The target is the lipoprotein LprC from Mycobacterium, or possibly one domain of it, and the binder is a nanobody of 115 residues. The site is a face of β-strands bearing both hydrophobic and charged side chains, bordered by a helix and several loops. All structures and effects on binding described here are computed, and none has been measured.

Target sequence: MTTDILAKTVGADPLDIQSTFVGAICRWQAANPAGLIDITRFWFEQGSLANERKVAEGLKYQIESRSIAGVQSIVMRPNDPNGSCGVASDAAGVVGWWVNPQAPGIDACAQAIKLMELTLSTNS

Starting nanobody sequence: QVQLQESGGGLVQAGGSLRLSCAVSGITVRAAFMYWYRQAPGKQRELVAIINIYGYTDYADSAKGRFTISRDNTKNTVYLQMDNLKPEDTAVYYCNALDPRGSYWGQGTQVTVSS

Computed backbone of the complex, before any changes:
């Protein structure tokens, strides 16, 4: 996943993105006209979609099962006014994307799903 | 209102250990991505460790094998156990929480490692 592709996906200027990579976890802090967006990608070879579902259920998130690029996935929606959204996919363990807007008005699920589509199409 | 309060910093000799704490109120650490950052004088703030809502942890290369992040959901607190400390670990250490409502920072705690 390049900074330019991430910026296009979330409607941010690539020059306004701060990125941090720690092991298998990547964090981007982006700015767009609607506000700040925090974006996290993780990949855990020892993780599982079942664990991701269990944690989301314990947090009372809304969970939707979905196939993304032919891969079994879940979409997780917290009940928050900013519309944060996570997606997890069953790919060599678990791969996940979270999009956490700092203000309302962004379709974070559409962004997280698109980021996952790009990731699963052999683009990381 | 959300508050993060770091503690446990101080002066320690190289090879020593410290345990940092981040006490959180106003949000639940179980529902947040929790981060430890550090900033040495004249340097950019850098990510050191993460524990996410799923319990997965990861570390910067400079911290792997020496630092351990953990959380206690009943005390709503996150820890950073720092072992085999080196002078280059000298920095202000910050706790950061990301939950669905926002991103929140503590005021920091100073860690000084003498040679």
């Amino acid at each position: 996943m390049t900074t330019d592709i991430l910026a296009k996906t979330v409607g941010a200027d690539p020059l306004d993105i701060q990125s941090t990579f720690v092991g298998a976890i990547c964090r981007w802090q982006a700015a767009n006209p609607a506000g700040l967006i925090d974006i996290t990608r993780f990949w855990f070879e020892q993780g599982s979609l079942a664990n991701e579902r269990k944690v989301a259920e314990g947090l009372k998130y809304q969970i939707e099962s979905r196939s993304i690029a032919g891969v079994q996935s879940i979409v997780m929606r917290p009940n928050d006014p900013n519309g944060s959204c996570g997606v997890a996919s069953d790919a060599a363990g678990v791969v996940g994307w979270w999009v956490n807007p700092q203000a309302p008005g962004i379709d974070a699920c559409a962004q997280a799903i698109k980021l996952m589509e790009l990731t699963l199409s052999t683009n990381s | 209102q959300v508050q993060l309060q770091e503690s446990g910093g101080g002066l320690v000799q190289a090879g020593g250990s410290l345990r940092l704490s981040c006490a959180v109120s106003g949000i639940t650490v179980r529902a947040a991505f929790m981060y430890w950052y550090r900033q040495a004088p004249g340097k950019q703030r850098e990510l050191v460790a993460i524990i996410n809502i799923y319990g997965y942890t990861d570390y910067a290369d400079s911290a792997k094998g020496r630092f351990t992040i953990s959380r206690d959901n009943t005390k709503n607190t996150v820890y950073l156990q720092m072992d085999n400390l080196k002078p280059e670990d000298t920095a202000v250490y910050y706790c950061n929480a990301l939950d669905p409502r926002g991103s929140y920072w503590g005021q920091g705690t100073q860690v000084t490692v003498s040679s």

Residues are numbered sequentially along each chain, without an antibody numbering scheme. Initially, the nanobody's CDR1 lies across the strands, CDR2 reaches toward the helix, and CDR3 extends to the loops around the target's Asp80 and Gln102. Each design is made from, and compared with, the best one so far, called the incumbent.

The first design places leucine at the nanobody's Ile53, a CDR2 residue resting against Leu59 in the target's helix. It is predicted to bind much more weakly, and no reliable complex emerges. The two side chains are similarly hydrophobic, so the difference may lie in shape: isoleucine branches closer to the backbone.

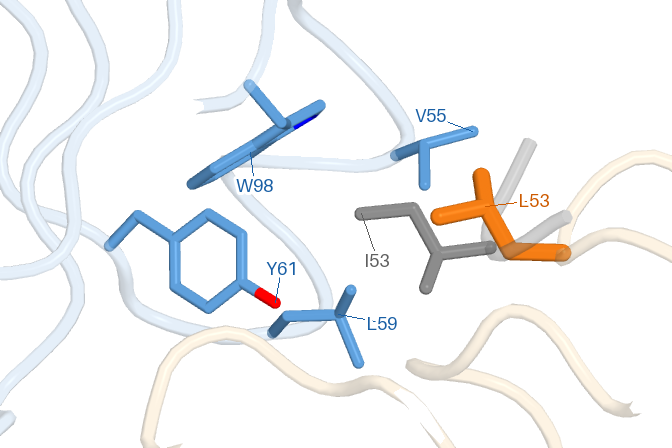
Leucine in place of Ile53 near the target's Val55, Leu59 and Trp98, with the old side chain gray, the new one orange and target residues blue. Only one of the repeated predictions is pictured each time, with dashes for its possible hydrogen bonds; the text counts only contacts that most of the models share.

Aspartate is next tried in place of Arg30, which reaches the same target leucine from CDR1. The calculation strongly disfavors it and cannot place the nanobody with confidence. Arginine's long aliphatic stem can lie against a leucine, whereas aspartate would probably bring a negative charge near it with little packing in return.

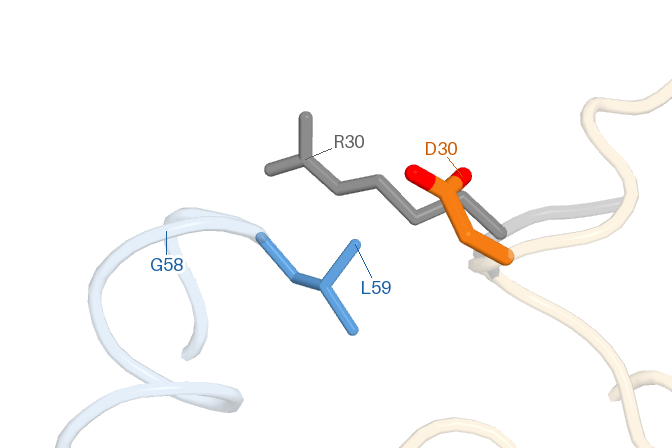
Aspartate in place of Arg30, overlaid on the earlier pose, with the target's Gly58 and Leu59.

Three mutations follow together: serine for Thr28, isoleucine for Val29 and threonine for Ser103. The two CDR1 residues have no consistent target contact, while Ser103 in CDR3 hydrogen-bonds through its backbone to the target's Gln102. This design is predicted to bind more tightly and becomes the incumbent. Thr103 keeps the backbone bond and the other two remain uninvolved, so their contacts neither explain the gain nor single out a mutation.

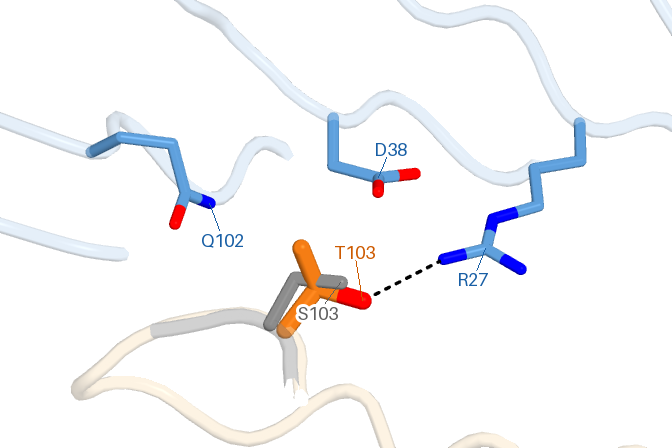
Threonine in place of Ser103, with the target's Arg27, Asp38 and Gln102.

Another design puts glutamate in place of Asp58, phenylalanine in place of Arg101 and arginine in place of Gly102. Asp58 in CDR2 lies against the target's Val22, Gly23 and Ile25 and hydrogen-bonds to the Ala24 backbone; the two CDR3 residues only graze the target's Asn82 and Gln102, respectively. Predicted binding is much weaker. Yet Glu58 retains those interactions, and Phe101 gains packing on the target's Asp80 and Pro81 and a backbone bond to Asn82. Arg102 still just grazes Gln102, while the nanobody's Phe33 loses touch with the target's Phe42. These contacts give no clear account of so large a decline.

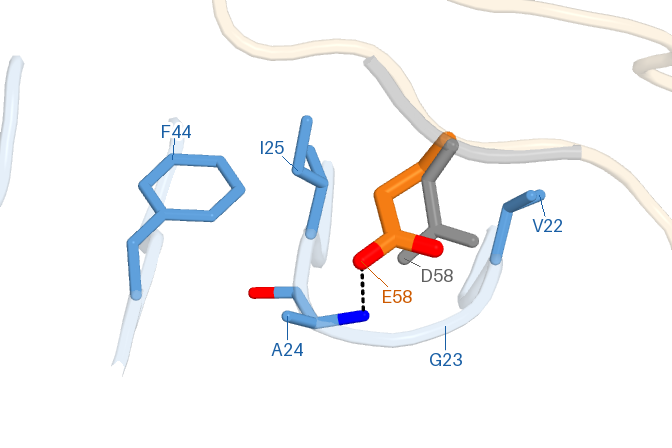
Glutamate in place of Asp58, beside the target's Val22, Gly23, Ala24 and Ile25.

Within CDR2, valine replaces Tyr54, arginine replaces Tyr56 and glutamine replaces Asp58, the partner of the target's Ala24 backbone. Tyr54 packs against the target's Phe42, Glu52 and Val55 and hydrogen-bonds to Glu52 and Trp98, while Tyr56 covers the target's Phe42, Phe44, Gly47 and Val94. The combination is heavily disfavored, with no dependable binding mode. Removing two rings from an aromatic patch, along with Tyr54's hydroxyl, is a plausible cause, though the effects cannot be separated.

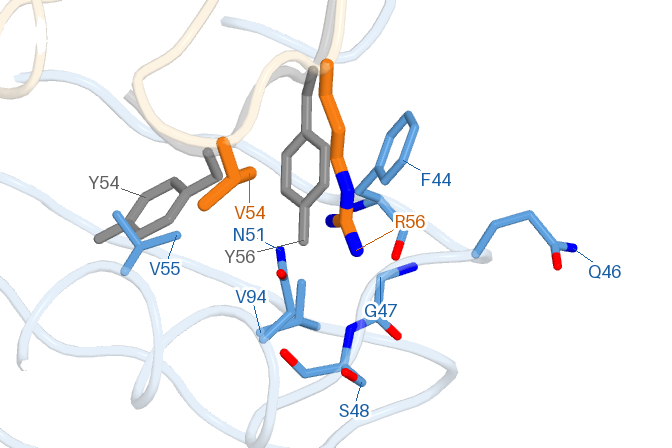
Valine for Tyr54 and arginine for Tyr56, overlaid on the earlier pose near the target's Phe44, Gly47, Val55 and Val94.

The next design has tyrosine for Phe33, proline for Ile53 and alanine for Asp58. In the incumbent, Phe33 of CDR1 sits on the target's Thr40, Phe42 and Trp98, Ile53 now also meets Trp98, and Asp58 holds the loop at Ala24. The nanobody is predicted to bind far more weakly, and its position becomes uncertain. An added hydroxyl in a largely nonpolar contact, a constrained backbone or the lost carboxylate could each contribute.

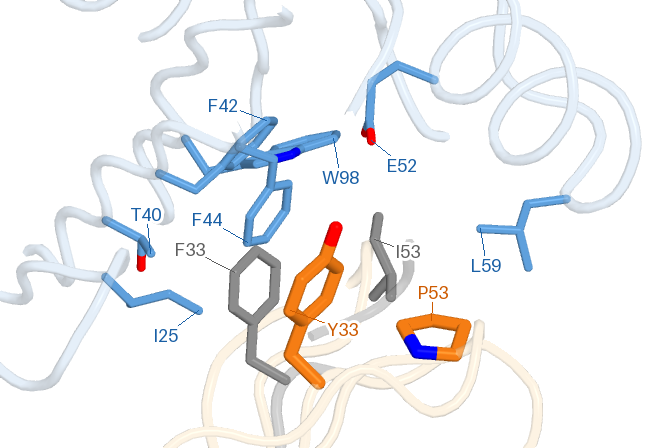
Tyrosine for Phe33 and proline for Ile53, with the target's Thr40, Phe42, Leu59 and Trp98.

Asparagine alone is then put in place of Gly102, which makes only glancing contact with the target's Gln102. The calculation disfavors it by a wide margin and finds no convincing complex. So slight a contact does not explain this; CDR3 may need a backbone conformation that glycine adopts most easily.

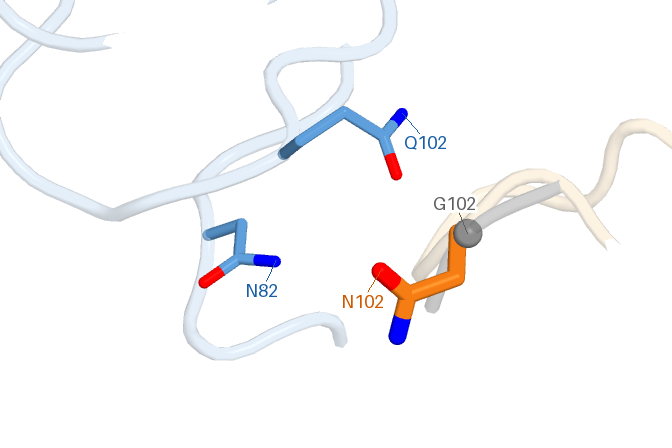
Asparagine in place of Gly102, near the target's Asn82 and Gln102.

Leu98 in CDR3, which packs against the target's Asp38 and Asn100, is changed to glutamate. Binding is predicted to be much weaker, with no well-defined pose. Although the leucine's neighbors are polar, a carboxylate here would probably be repelled by Asp38 and costly to strip of water.

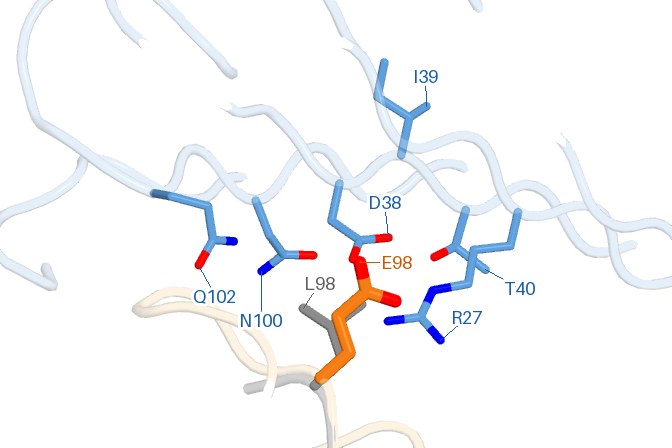
Glutamate in place of Leu98, overlaid on the earlier pose, with the target's Arg27, Asp38 and Asn100.

Tyrosine is tried in place of Arg101, the CDR3 residue that brushes the target's Asn82. The calculation favors this design, which becomes the incumbent. Tyr101 packs on the target's Asp80 and Pro81, and the gain likely reflects how well a flat ring lies against proline. The contact between the nanobody's Phe33 and the target's Phe42 is lost again. Both features also appeared in the disfavored design containing Phe101, which suggests that its trouble lay in Glu58 or Arg102.

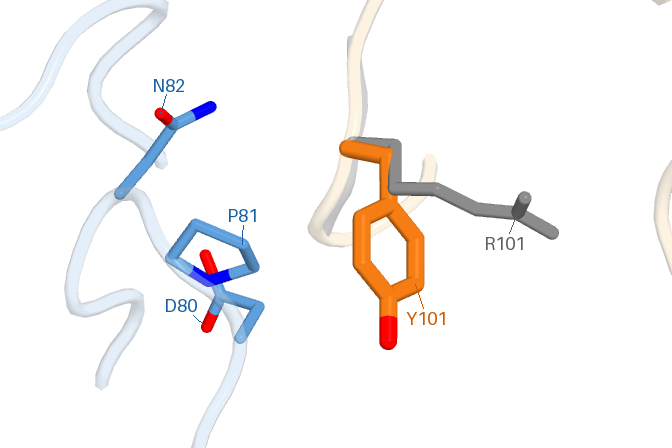
Tyrosine in place of Arg101, with the target's Asp80, Pro81 and Asn82.

Valine next takes the place of Asn96, a CDR3 residue hydrogen-bonded to the target's Arg27. The result is much weaker predicted binding and no settled orientation. Valine's side chain cannot accept a hydrogen bond, so it probably leaves the arginine's charged group short of a partner.

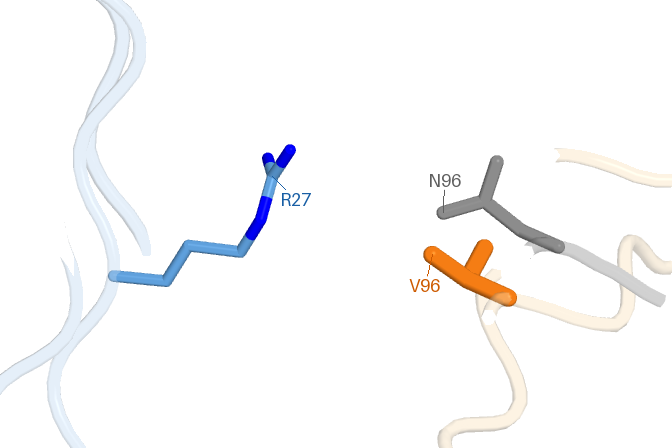
Valine in place of Asn96, beside the target's Arg27.

A further design combines tryptophan for Phe33, phenylalanine for Tyr35 and alanine for Gly102. Phe33 touches the target's Thr40 and Trp98, Tyr35 in CDR1 lies against its Arg27, and Gly102 skims its Gln102. The calculation strongly disfavors the set, yielding no trustworthy complex. The larger ring may crowd the strands, the missing hydroxyl may matter, or losing glycine may again disturb CDR3.

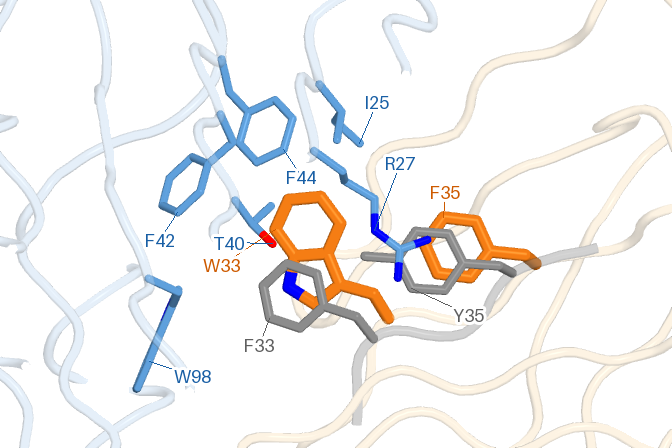
Tryptophan for Phe33 and phenylalanine for Tyr35, with the target's Arg27, Thr40, Phe42 and Trp98.

Tyrosine in place of Phe33 is now paired with phenylalanine for Leu98 and glutamate for Asp99. The original residues meet, respectively, the target's Thr40 and Trp98, its Asp38 and Asn100, and, marginally, Asn100. This design is predicted to bind far more weakly and has no reliable placement. Every mutation enlarges a side chain, so crowding is possible, but none is tested alone.

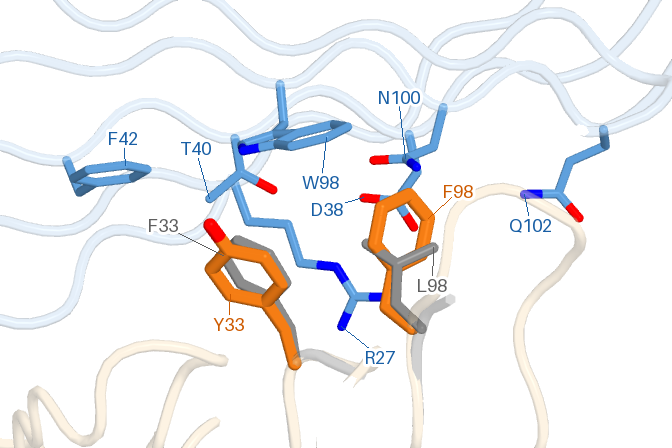
Phenylalanine for Leu98 and tyrosine for Phe33, overlaid on the earlier pose near the target's Asp38, Thr40, Trp98 and Asn100.

Leucine in place of Ile53 returns on the current incumbent, where the isoleucine contacts the target's Trp98. Once more it is strongly disfavored, and the complex is left undefined. The same result in two backgrounds supports a need for isoleucine's particular shape, whether for packing or for the conformation of CDR2.

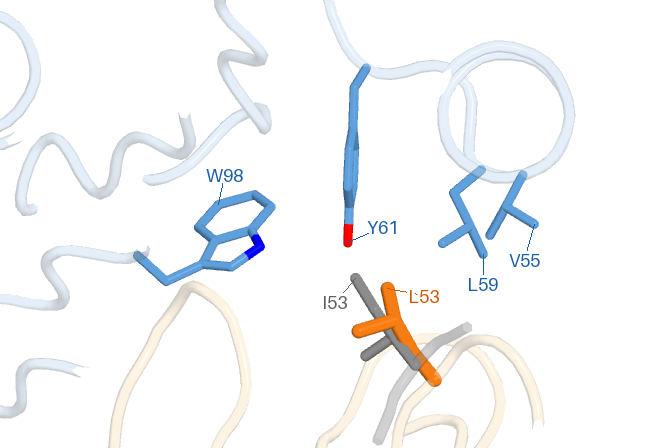
Leucine in place of Ile53, with the target's Val55, Leu59, Tyr61 and Trp98.

The following design substitutes asparagine for Phe33 and phenylalanine for both Ile50 and Tyr56. Phe33 rests on the target's Thr40 and Trp98, Ile50 of CDR2 on its Ile25, and Tyr56 on its Phe44. Predicted binding weakens sharply, and no credible pose remains. Asparagine would supply less nonpolar surface, Phe50 may be too bulky, and Phe56 lacks a hydroxyl; their shares are unknown.

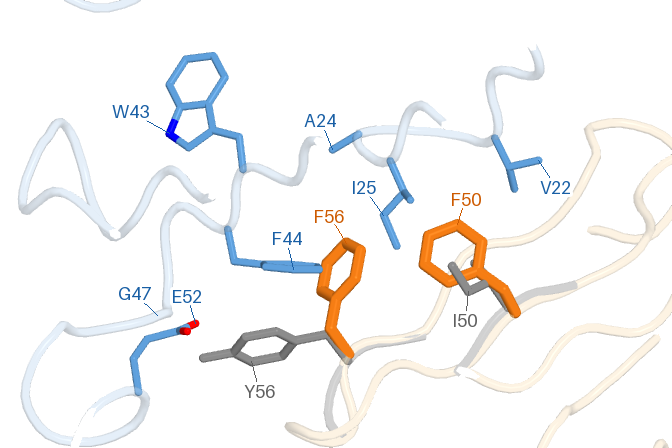
Phenylalanine for both Tyr56 and Ile50, overlaid on the earlier pose near the target's Val22, Ile25, Phe44 and Glu52.

Lysine for Asn52, arginine for Tyr59 and isoleucine for Leu98 are then introduced together. In CDR2, Asn52 is at the edge of the target's Phe42 and Tyr59 at the edge of its Val22 and Gly23, while Leu98 lies on its Asp38 and Asn100. The design is heavily disfavored and cannot be positioned with confidence. Two long, charged side chains near nonpolar surface may be responsible, as may the altered branching at position 98.

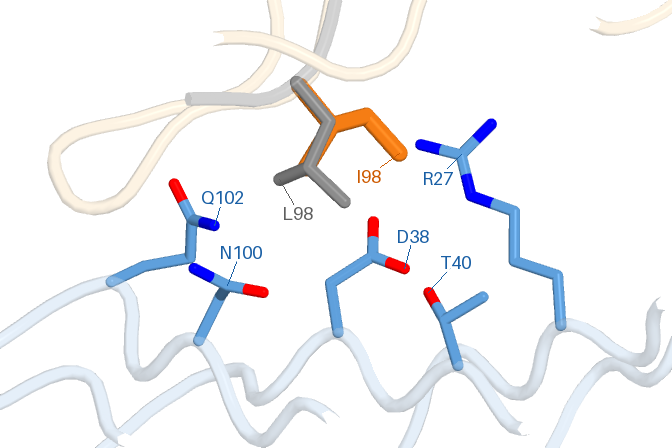
Isoleucine in place of Leu98, overlaid on the earlier pose, with the target's Arg27, Asp38 and Asn100.

Tyr35, whose side chain lies against the target's Arg27, is replaced by leucine. Much weaker binding is predicted, without a dependable complex. An aromatic ring offers arginine a flat, electron-rich face that leucine lacks, which may account for the loss.

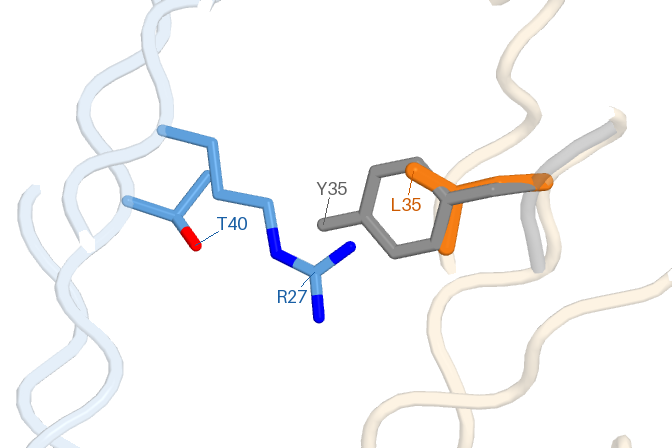
Leucine in place of Tyr35, overlaid on the earlier pose, with the target's Arg27 and Thr40.

Threonine is put in place of Asn52, which has only a marginal contact with the target's Phe42. This design is predicted to bind much more tightly and becomes the incumbent. Thr52 itself merely grazes the target's Ile25, but the nanobody's Phe33 regains its packing on Phe42. The benefit is therefore probably indirect, with a compact, branched side chain helping the neighboring residues settle onto the target.

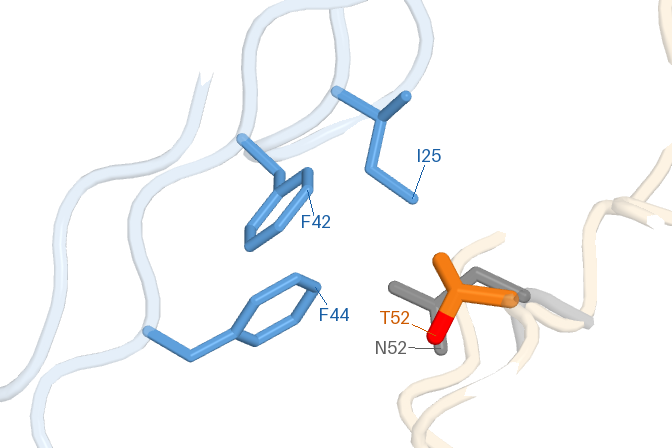
Threonine in place of Asn52, with the target's Ile25, Phe42 and Phe44.

Serine then replaces Thr57, a CDR2 residue that scarcely reaches the target's Phe44. Predicted binding is essentially unchanged, and the incumbent stays. Ser57 is just as peripheral, suggesting that the methyl group contributes little. Nearby, the nanobody's Ile53 gains contact with the target's Val55, while Tyr56 loses a hydrogen bond to the target's Glu52.

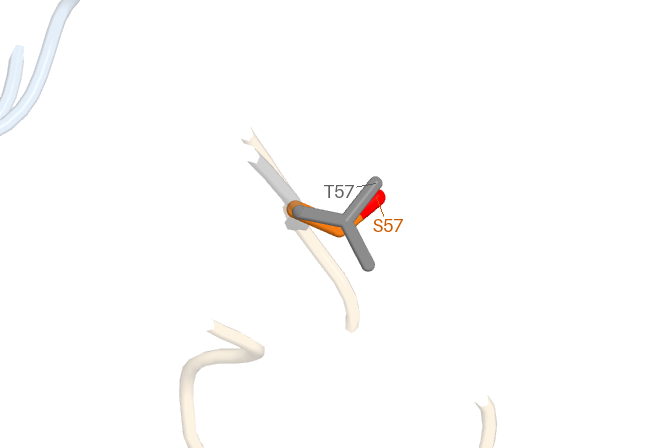
Serine in place of Thr57, with no target residue close enough to be drawn.

Valine is tried in place of Ile50, which packs against the target's Ile25. The calculation has no clear preference, so isoleucine is retained. Val50 keeps the contact, and the slightly smaller branched side chain appears sufficient.

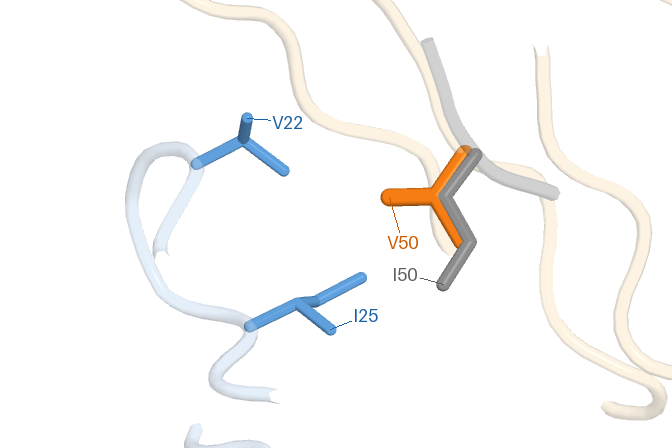
Valine in place of Ile50, with the target's Val22 and Ile25.

The best design overall carries Ser28, Ile29, Thr52, Tyr101 and Thr103. It has a confidently modelled interface and is predicted to bind much more tightly than the starting nanobody.

Final nanobody sequence: QVQLQESGGGLVQAGGSLRLSCAVSGISIRAAFMYWYRQAPGKQRELVAIITIYGYTDYADSAKGRFTISRDNTKNTVYLQMDNLKPEDTAVYYCNALDPYGTYWGQGTQVTVSS

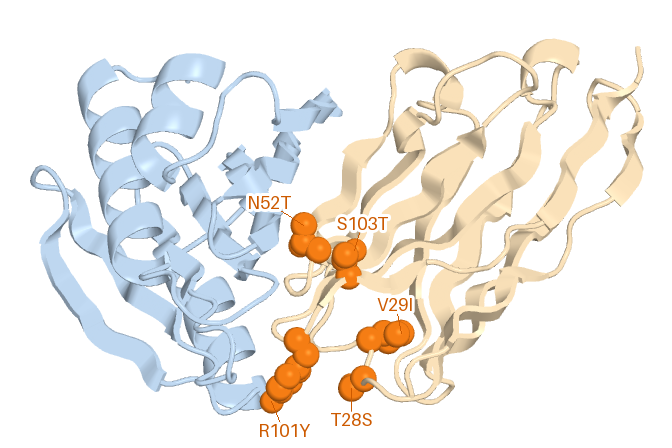
The whole final complex, with the target pale blue, the nanobody pale orange and side chains that differ from the start as orange spheres.

Against LprC, the predictions favor covering the patch around the target's Phe42, Phe44 and Trp98 with the nanobody's Phe33, Ile53, Tyr54 and Tyr56, with both tyrosines hydrogen-bonding to the target's Glu52. The target's Arg27 is served by an aromatic ring at binder position 35 and hydrogen bonds from Asn96 and the framework residue Tyr37. At the other edge, the binder's Leu47, an isoleucine or valine at 50, and Asp58 cover the target's stretch from Thr20 to Ile25. In CDR3, Leu98 packs on the target's Asp38 and Asn100, and Pro100 and Thr103 make backbone bonds to its Ser84 and Gln102. The clearest predicted gains come from threonine at binder position 52 and tyrosine at 101, the latter lying against the target's Pro81.

The calculations argue against acidic residues at binder positions 30 and 98, leucine at 35 or 53, valine at 96 and asparagine at 102. Mutations at 33, 54, 56 and 58 appear only in disfavored combinations, so the case for keeping those residues is less direct. Overall, the predictions favor preserving the aromatic core and the partners of the target's Arg27 while refining side chains at the margins, where even a slight contact is no guarantee that a position is free to change.